Q: The target is 7,8-dihydroneopterin aldolase from Bacteroidota: MVTIKLKQLRFFAHHGLYEEERKVSNEFIVDLEVAFESSIAVIKKMNETINYIKLYELVKADMLQTTDLIETLAMKISNNIHESYPRVKKVSILITKKYPPVINFSGNVAVSYVKEY

The starting binder is a nanobody, numbered sequentially along its chain: QVQLQESGGGLVQPGGSLRLSCAASGDVFDIFRAGWYRQAPGHQRELVAVKISDDDADYTESVKGRFTISRDNARKMVYLQMNSLKPEDTAVYYCNAALRVRLGGDDRLRYYWGQGTQVTVSS

Predicted complex (target, then binder):
């Protein structure tokens, strides 16, 4: 099992249900792990692995599409990765919303989603 | 307005061939991901074939060696060549693509579905 990790991906977006979240750009941090089985002893060519730049583009596509719940966002990203690379066996994603601008809340909120395929 | 439209479905005998086409219309720069799905009555929609950028295509096991996905970026077309068709291939076939469009000064990937085309394989 080979796991590709994209760590601390930084995005500015408007995800959330609250009006203040939609008005101001908020910082999001995404940590992604994608696991697949290698059918060869040693990976030597790009078509034997998954290009991490293309994984980043898939994450970015969904992160730049305003979504009401970060749970939904995490599930969409996971499914879109597997649909793009059907040999993926597991996706683990953590989406952190940094200091959401909501009254009566101070801190970060995160959703962790793990899907086996 | 960006849209996907399938064509090329129909009735064919077992062992026959069909070529499905999917046209992306509107202000589209690139086809990042091209995919075909199918749904038979009483079944869930399943992936048939997918090709991302210049990567090798992936296929569901039941169609390997018989089906070939391809794309034409210049014409914004996605194709599915289906050979050696079997009654089990009978389904509505849907085109799905991640297309690059320009929004707000940036390139954006957006996901689109077609409306489906019926393929029937029958004696």
């Amino acid at each position: 099992m080979v796991t590709i990790k994209l760590k601390q991906l930084r995005f500015f977006a408007h995800h959330g249900l609250y009006e203040e979240e939609r008005k101001v750009s908020n910082e999001f941090i995404v940590d992604l792990e994608v696991a697949f089985e290698s059918s060869i002893a040693v990976i030597k060519k790009m078509n034997e692995t998954i290009n991490y730049i293309k994984l980043y583009e898939l994450v970015k596509a969904d992160m730049l599409q305003t979504t009401d719940l970060i749970e939904t966002l995490a599930m969409k990203i996971s499914n879109n990765i597997h649909e793009s690379y059907p040999r993926v066996k597991k996706v683990s994603i953590l989406i952190t919303k940094k200091y959401p601008p909501v009254i009566n809340f101070s801190g970060n909120v995160a959703v962790s989603y793990v899907k086996e395929y | 307005q960006v849209q996907l439209q399938e064509s090329g479905g129909g009735l064919v005998q077992p062992g026959g061939s069909l070529r499905l086409s999917c046209a992306a219309s509107g202000d589209v720069f690139d086809i990042f991901r091209a995919g075909w799905y199918r749904q038979a009555p009483g079944h869930q929609r399943e992936l048939v074939a997918v090709k991302i950028s210049d990567d090798d295509a992936d296929y569901t096991e039941s169609v390997k060696g018989r089906f070939t996905i391809s794309r034409d970026n210049a014409r914004k077309m996605v194709y599915l060549q289906m050979n050696s068709l079997k009654p089990e291939d009978t389904a509505v076939y849907y085109c799905n693509a991640a297309l690059r469009v320009r929004l707000g000064g940036d390139d954006r990937l957006r996901y689109y579905w077609g409306q489906g085309t019926q393929v029937t394989v029958s004696s």

A: All structures and binding effects here come from computation rather than measurement.

Q: The binder's Y111, in CDR3, lies against the target's N80 and hydrogen-bonds to it. Is Y111R worth making?

A: Probably not; binding is predicted to fall. The mutant has no reliable modelled pose, so contacts cannot explain why. The starting design remains the current lead.

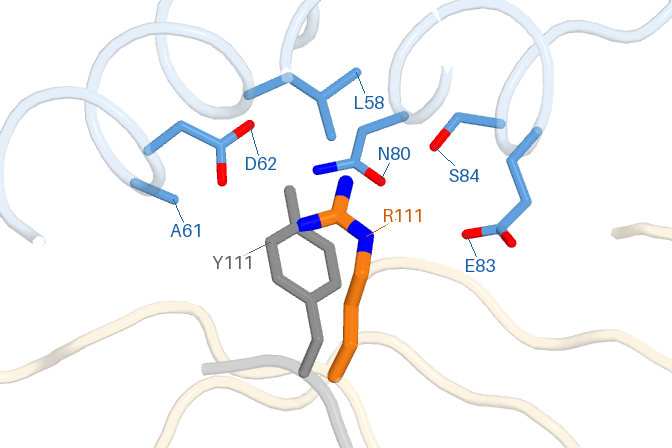
Y111R near target N80, E83 and S84, with the old side chain gray, the new one orange and target residues blue. In every panel, a dashed line is a polar contact in that particular model; a bond that most other predictions lack is treated as absent in the text.

Q: F32, in the binder's CDR1, rests on K54, E57 and L58 of a target helix. Does binding survive F32R intact?

A: No, it is predicted to weaken sharply. The arginine's placement is uncertain, but a flexible, charged side chain probably substitutes poorly for a ring covering leucine and the hydrocarbon stems of lysine and glutamate. F32 stays.

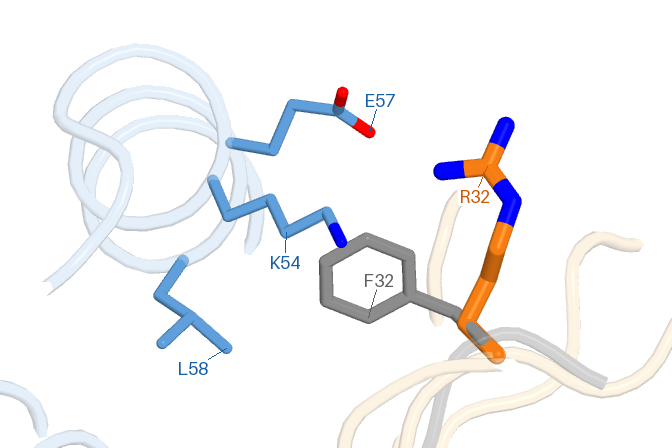
F32R laid onto the earlier design's pose, beside target K54, E57 and L58.

Q: The binder's I52, in CDR2, touches target Y85. Is binding stronger or weaker with I52V?

A: Stronger, by prediction, and this mutant becomes the current lead. Valine contacts target K54 and S84 as well as Y85, although binder S53 loses its packing against K54. The shorter branched side chain may let the loop settle more snugly.

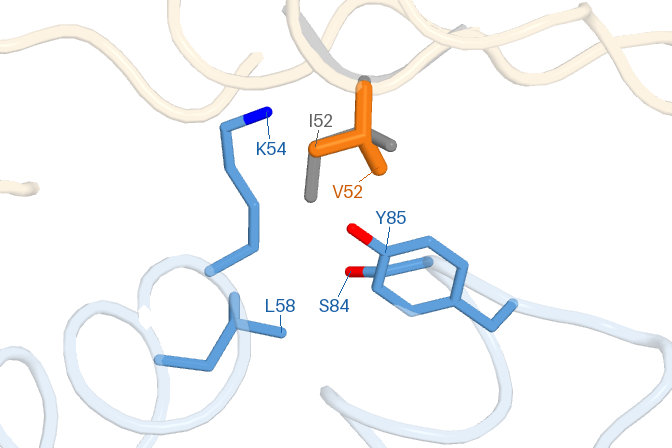
I52V with target K54, S84 and Y85.

Q: In this new lead, binder Y111 still leans on target N80. Does Y111R damage the interface here?

A: Yes, predicted binding suffers, so tyrosine stays. Arginine forms a salt bridge with target E83, and binder S53 and D56 gain contacts, but binder L109 leaves target E57. The new charge pair may not repay the lost packing in this setting.

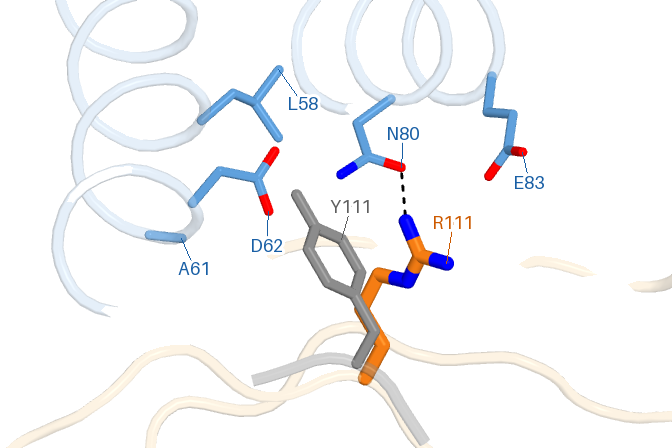
Y111R with target L58, N80 and E83.

Q: The binder's R33, in CDR1, hydrogen-bonds to the target's N80 backbone, forms a salt bridge with E83, and both touches and hydrogen-bonds to S84. Is R33Y worthwhile?

A: Probably not; a large drop in binding is predicted, and R33 stays. No dependable pose emerges, but tyrosine lacks arginine's charge and is unlikely to reproduce its spread of hydrogen bonds.

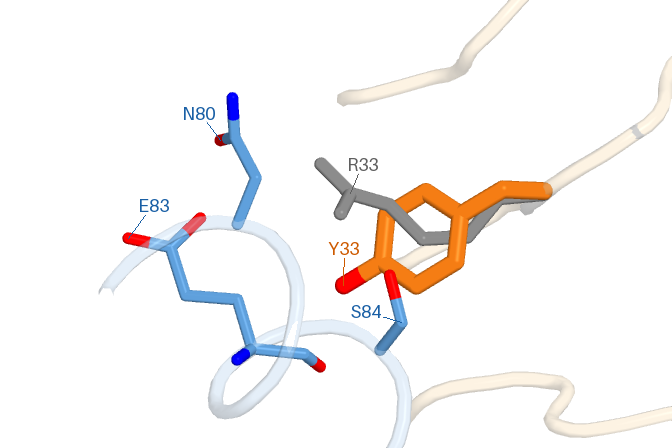
R33Y laid onto the earlier design's pose, beside target N80, E83 and S84.

Q: V50, in the binder's CDR2, sits against target S84 and P86. Does binding hold up under V50A?

A: No, it weakens in the prediction, so valine is kept. Alanine reaches only P86, and binder R33 loses its salt bridge with target E83. Valine's extra bulk probably fills this spot and helps position its neighbours.

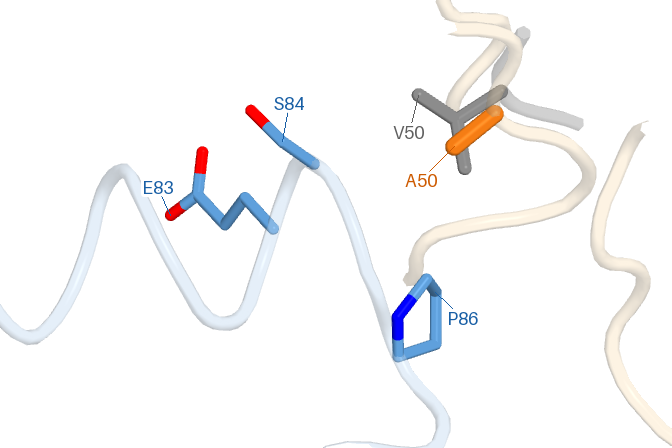
V50A with target E83, S84 and P86.

Q: The binder's S53, also in CDR2, only grazes target K54. Which word fits binding with S53E, stronger or weaker?

A: Stronger is the prediction. Glutamate lies along K54 and forms a salt bridge, suggesting that its reach and negative charge suit the lysine. Binder D55 and R108 also gain packing against target K54 and L64 respectively, while binder L109 loses target E57. S53E joins the current lead.

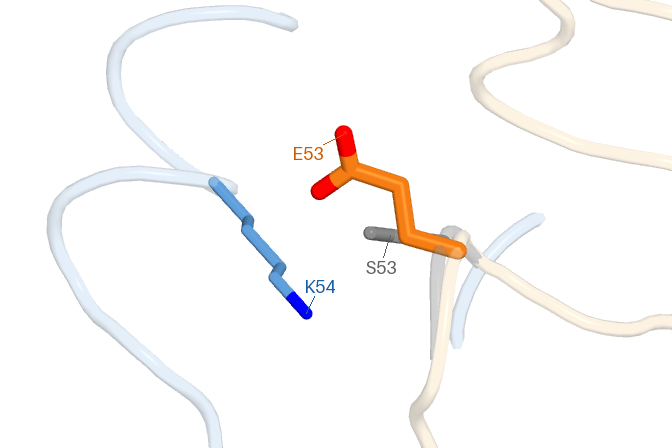
S53E beside target K54.

Q: With binder E53 now paired with target K54, would E53K harm the interface?

A: Yes, binding is expected to suffer. Lysine still lies against K54, but the salt bridge is gone, which suggests that charge matters here beyond length alone. E53 stays.

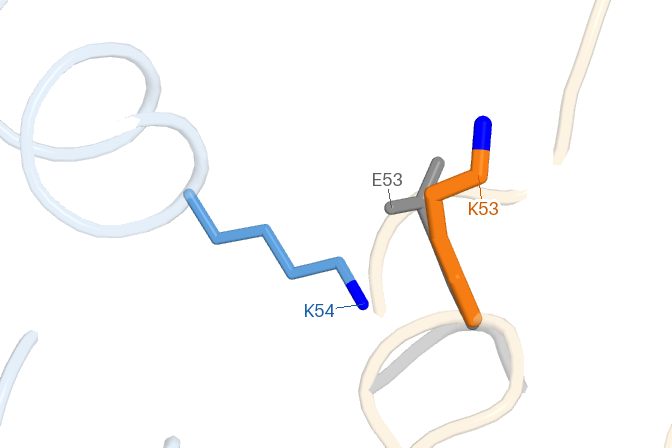
E53K beside target K54.

Q: The binder's A98, in CDR3, makes no consistent contact with the target. Is A98L worth a try?

A: Probably, yes. A gain in binding is predicted, and A98L enters the current lead. Leucine only brushes target L58 and A61, while binder L47 loses contact with target P86. It may fill space near the helix or steady CDR3, but such light contacts do not really explain the gain.

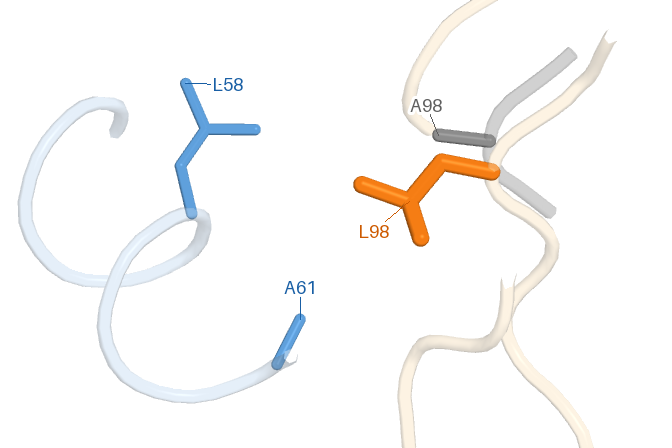
A98L with target L58 and A61.

Q: Binder V52 nestles against target K54, S84 and Y85, while binder Y111 touches and hydrogen-bonds to target N80. Does binding survive V52F and Y111Q together?

A: No, predicted binding weakens greatly, and neither is kept. Phenylalanine touches the same residues as valine, while glutamine loses N80 and merely skims target E83. Binder R33, Y37 and V50 lose contacts, though binder D58 gains a salt bridge with target R87. Crowding at 52 or lost contact at 111 could be responsible; the effects cannot be separated.

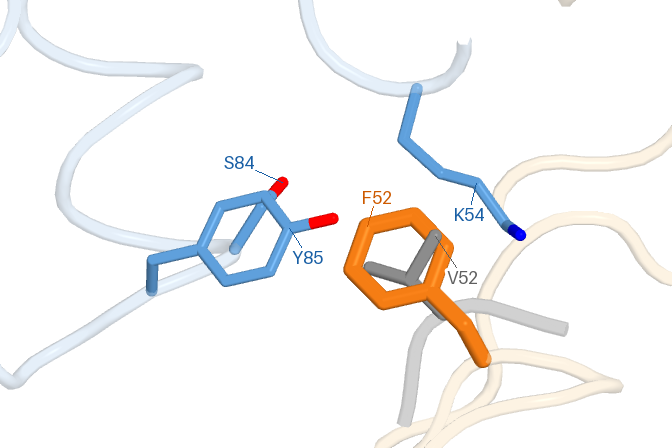
V52F with target K54, S84 and Y85.

Q: The binder's D55, in CDR2, lies against target K54, pairs with its charge and hydrogen-bonds to target Y85. Stronger or weaker with D55Y?

A: Much weaker, by prediction, so D55 stays. The mutant cannot be placed with confidence, but a bulky neutral ring would give up the salt bridge and may fit poorly where the small carboxylate sits.

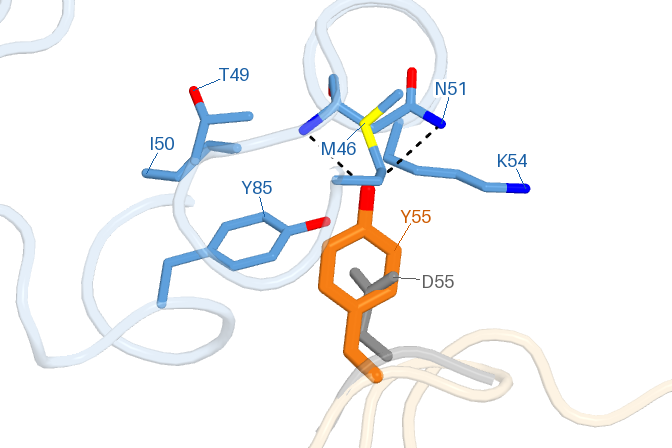
D55Y with target T49, K54 and Y85.

Q: Binder V50 still rests against target S84 and P86. Can you tell me whether V50N damages the interface?

A: Yes, computed binding suffers badly, and valine stays. Asparagine touches S84 and hydrogen-bonds to the target backbone at E83 and S84, but loses P86. Binder R33 gains contact with target E83 while losing the N80 backbone. As with alanine, the result suggests that this spot favors valine's nonpolar bulk, and new hydrogen bonds need not repay the cost of burying a polar group.

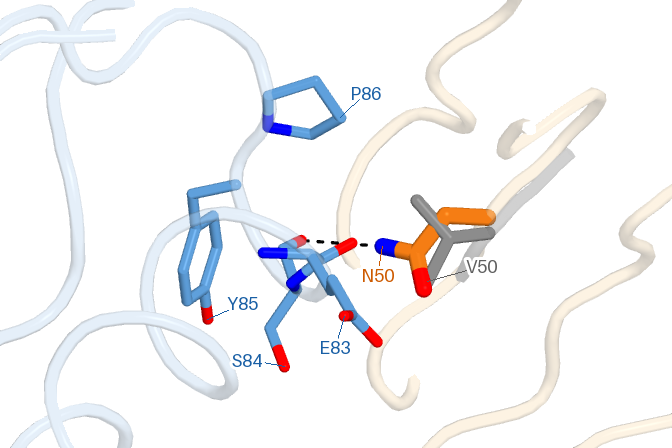
V50N with target E83, S84 and P86.

Q: The binder's D58, in CDR2, touches P86 in a target loop. Is D58Y worth it?

A: Not for binding; little change is expected. Tyrosine also touches P86, and the binder's framework residue Y37 loses packing against target E83. The ring finds no new partner, which may explain the even result. The current lead is unchanged.

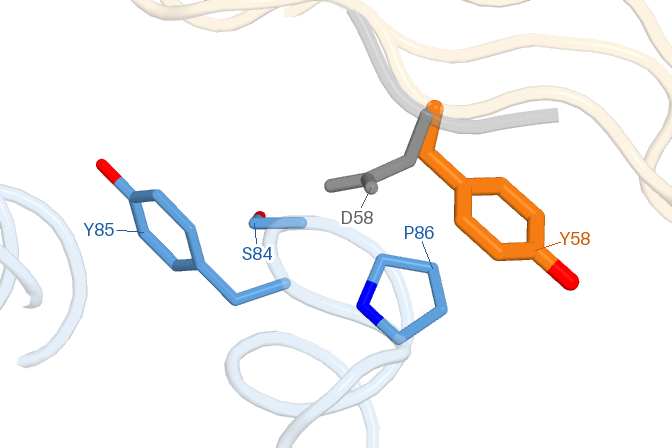
D58Y with target S84, Y85 and P86.

Q: Binder D58 therefore still meets target P86, and binder Y111 touches and hydrogen-bonds to target N80. Does binding come through D58W plus Y111R intact?

A: Yes, and it is predicted to improve, so both enter the current lead. Tryptophan rests on P86, while arginine hydrogen-bonds to N80 and forms a salt bridge with target E83. Binder R33 gains the same kinds of bond to N80 and E83, though binder Y37 loses packing on E83.

A broad ring may suit proline, and arginine complements glutamate, but neither replacement can take the credit. Y111R alone is unfavorable in the earlier leads, and D58W has no mutant of its own.

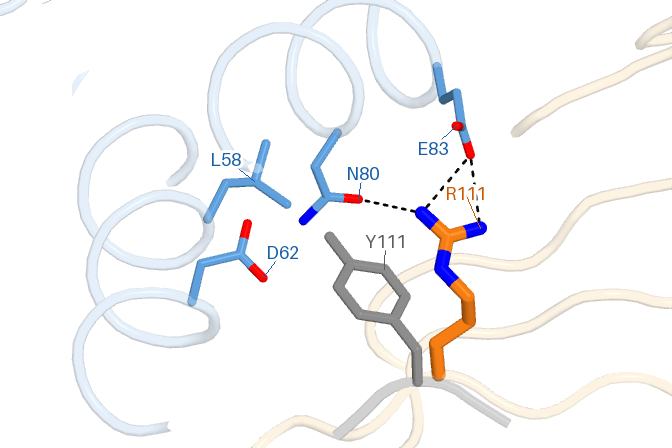
Y111R with target D62, N80 and E83.

Q: Binder R33 now bonds with target N80, E83 and S84. In this setting, is binding stronger or weaker with R33Y?

A: Weaker, the prediction says, so R33 stays. Tyrosine keeps the packing against S84 but none of the polar bonds, and binder V50 loses target P86. Both tyrosine mutants point to a need for arginine's charge and hydrogen-bond donors.

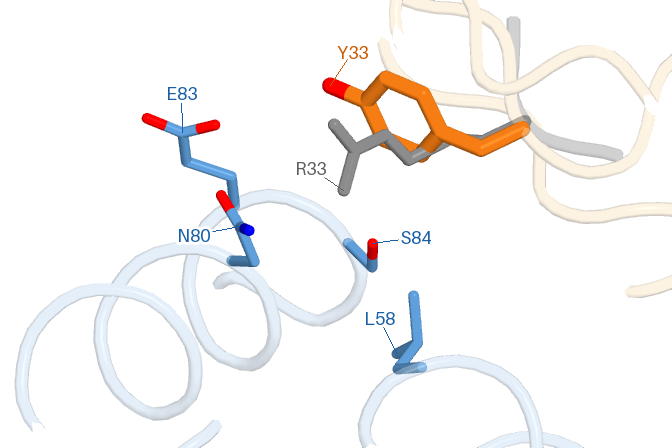
R33Y with target N80, E83 and S84.

Q: Binder R111 hydrogen-bonds to target N80 and pairs with target E83. Does R111K hurt the interface?

A: No, binding is expected to hold about level. Lysine keeps the salt bridge, although the N80 hydrogen bond disappears, as does the one from binder Y37 to E83. Positive charge may be enough in this setting. With no clear gain, the current lead keeps arginine.

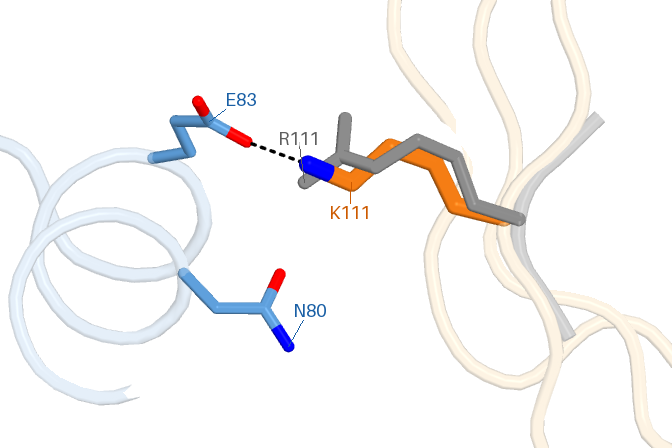
R111K with target N80 and E83.

Q: Binder D55 still has its salt bridge to target K54 and its hydrogen bond to target Y85. Would D55K be worth making?

A: Probably not; binding is predicted to fall, and D55 stays. Lysine hydrogen-bonds to the target backbone at N47 and T49 and touches Y85, but it gives up K54 and brings positive charge close to target R87. Together with D55Y, this suggests that the position favors an acid.

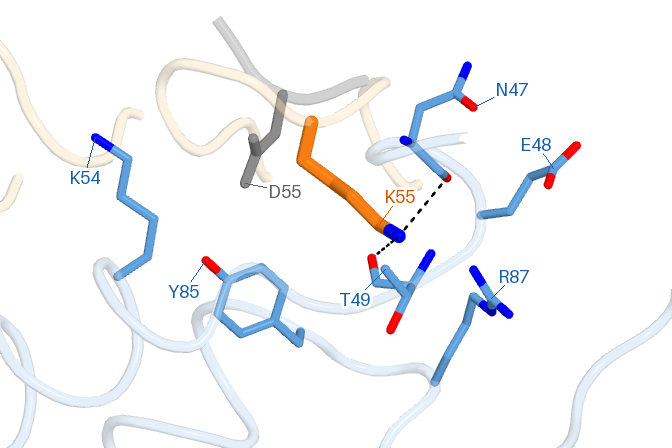
D55K with target N47, T49, K54, Y85 and R87.

Q: Binder V52 now sits against target S84 and Y85. Does binding survive V52G?

A: No, a steep loss is predicted, so valine stays. Glycine makes no lasting target contact. Binder R33 loses its bonds to target N80 and E83 while gaining contacts with S84 and Y85, and binder L47 regains target P86. Removing the side chain probably leaves a gap that disturbs the neighbouring polar network.

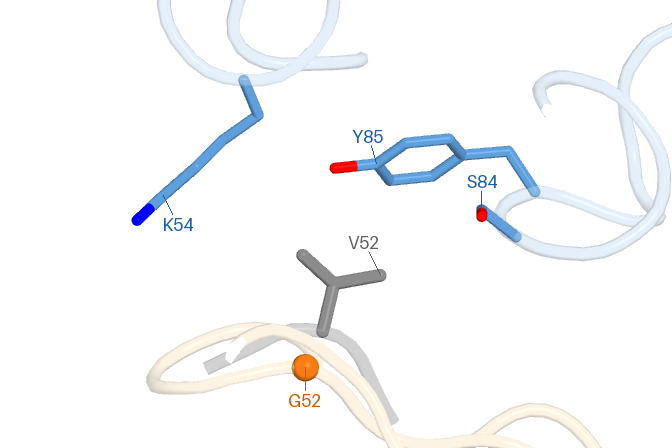
V52G with target K54, S84 and Y85.

Q: Which design comes out best overall?

A: The current lead, carrying I52V, S53E, D58W, A98L and Y111R. It is predicted to bind far better than the starting design, and its interface is modelled with confidence.

Its sequence is: QVQLQESGGGLVQPGGSLRLSCAASGDVFDIFRAGWYRQAPGHQRELVAVKVEDDDAWYTESVKGRFTISRDNARKMVYLQMNSLKPEDTAVYYCNALLRVRLGGDDRLRRYWGQGTQVTVSS

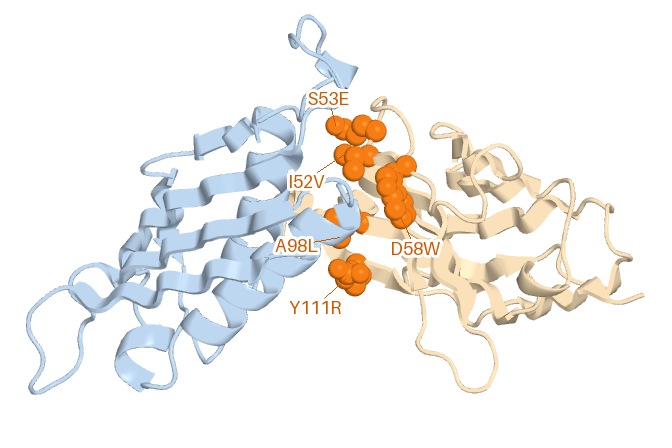
The whole final complex, with the target pale blue, the binder pale orange and the side chains that differ from the start as orange spheres.

Q: What does this target want from a binder?

A: The predictions favor matched charges around closely fitted nonpolar side chains. Acids at binder positions 53 and 55 suit target K54. Binder R33 suits the target's N80, E83 and S84 patch. Arginine or lysine at binder 111 can join it, though that is supported only in the later design containing W58.

For packing, the predictions favor the binder's aromatic F32 against the target helix, and its valines at 50 and 52 against the target stretch from S84 to P86. Binder L98 helps for unclear reasons, and W58 is favored as part of a pair. In the binder's CDR3, R100, R108, L109 and R110 contact target E57, A61, L64 and Q65 between them, but no replacement tests their importance.

The changes to avoid, on these predictions, are lysine at binder 53 or 55, tyrosine at 33 or 55, arginine at 32, a smaller or polar side chain at 50, and glycine at 52. Extra bulk at 52 also looks unfavorable, although phenylalanine appears there only alongside another replacement.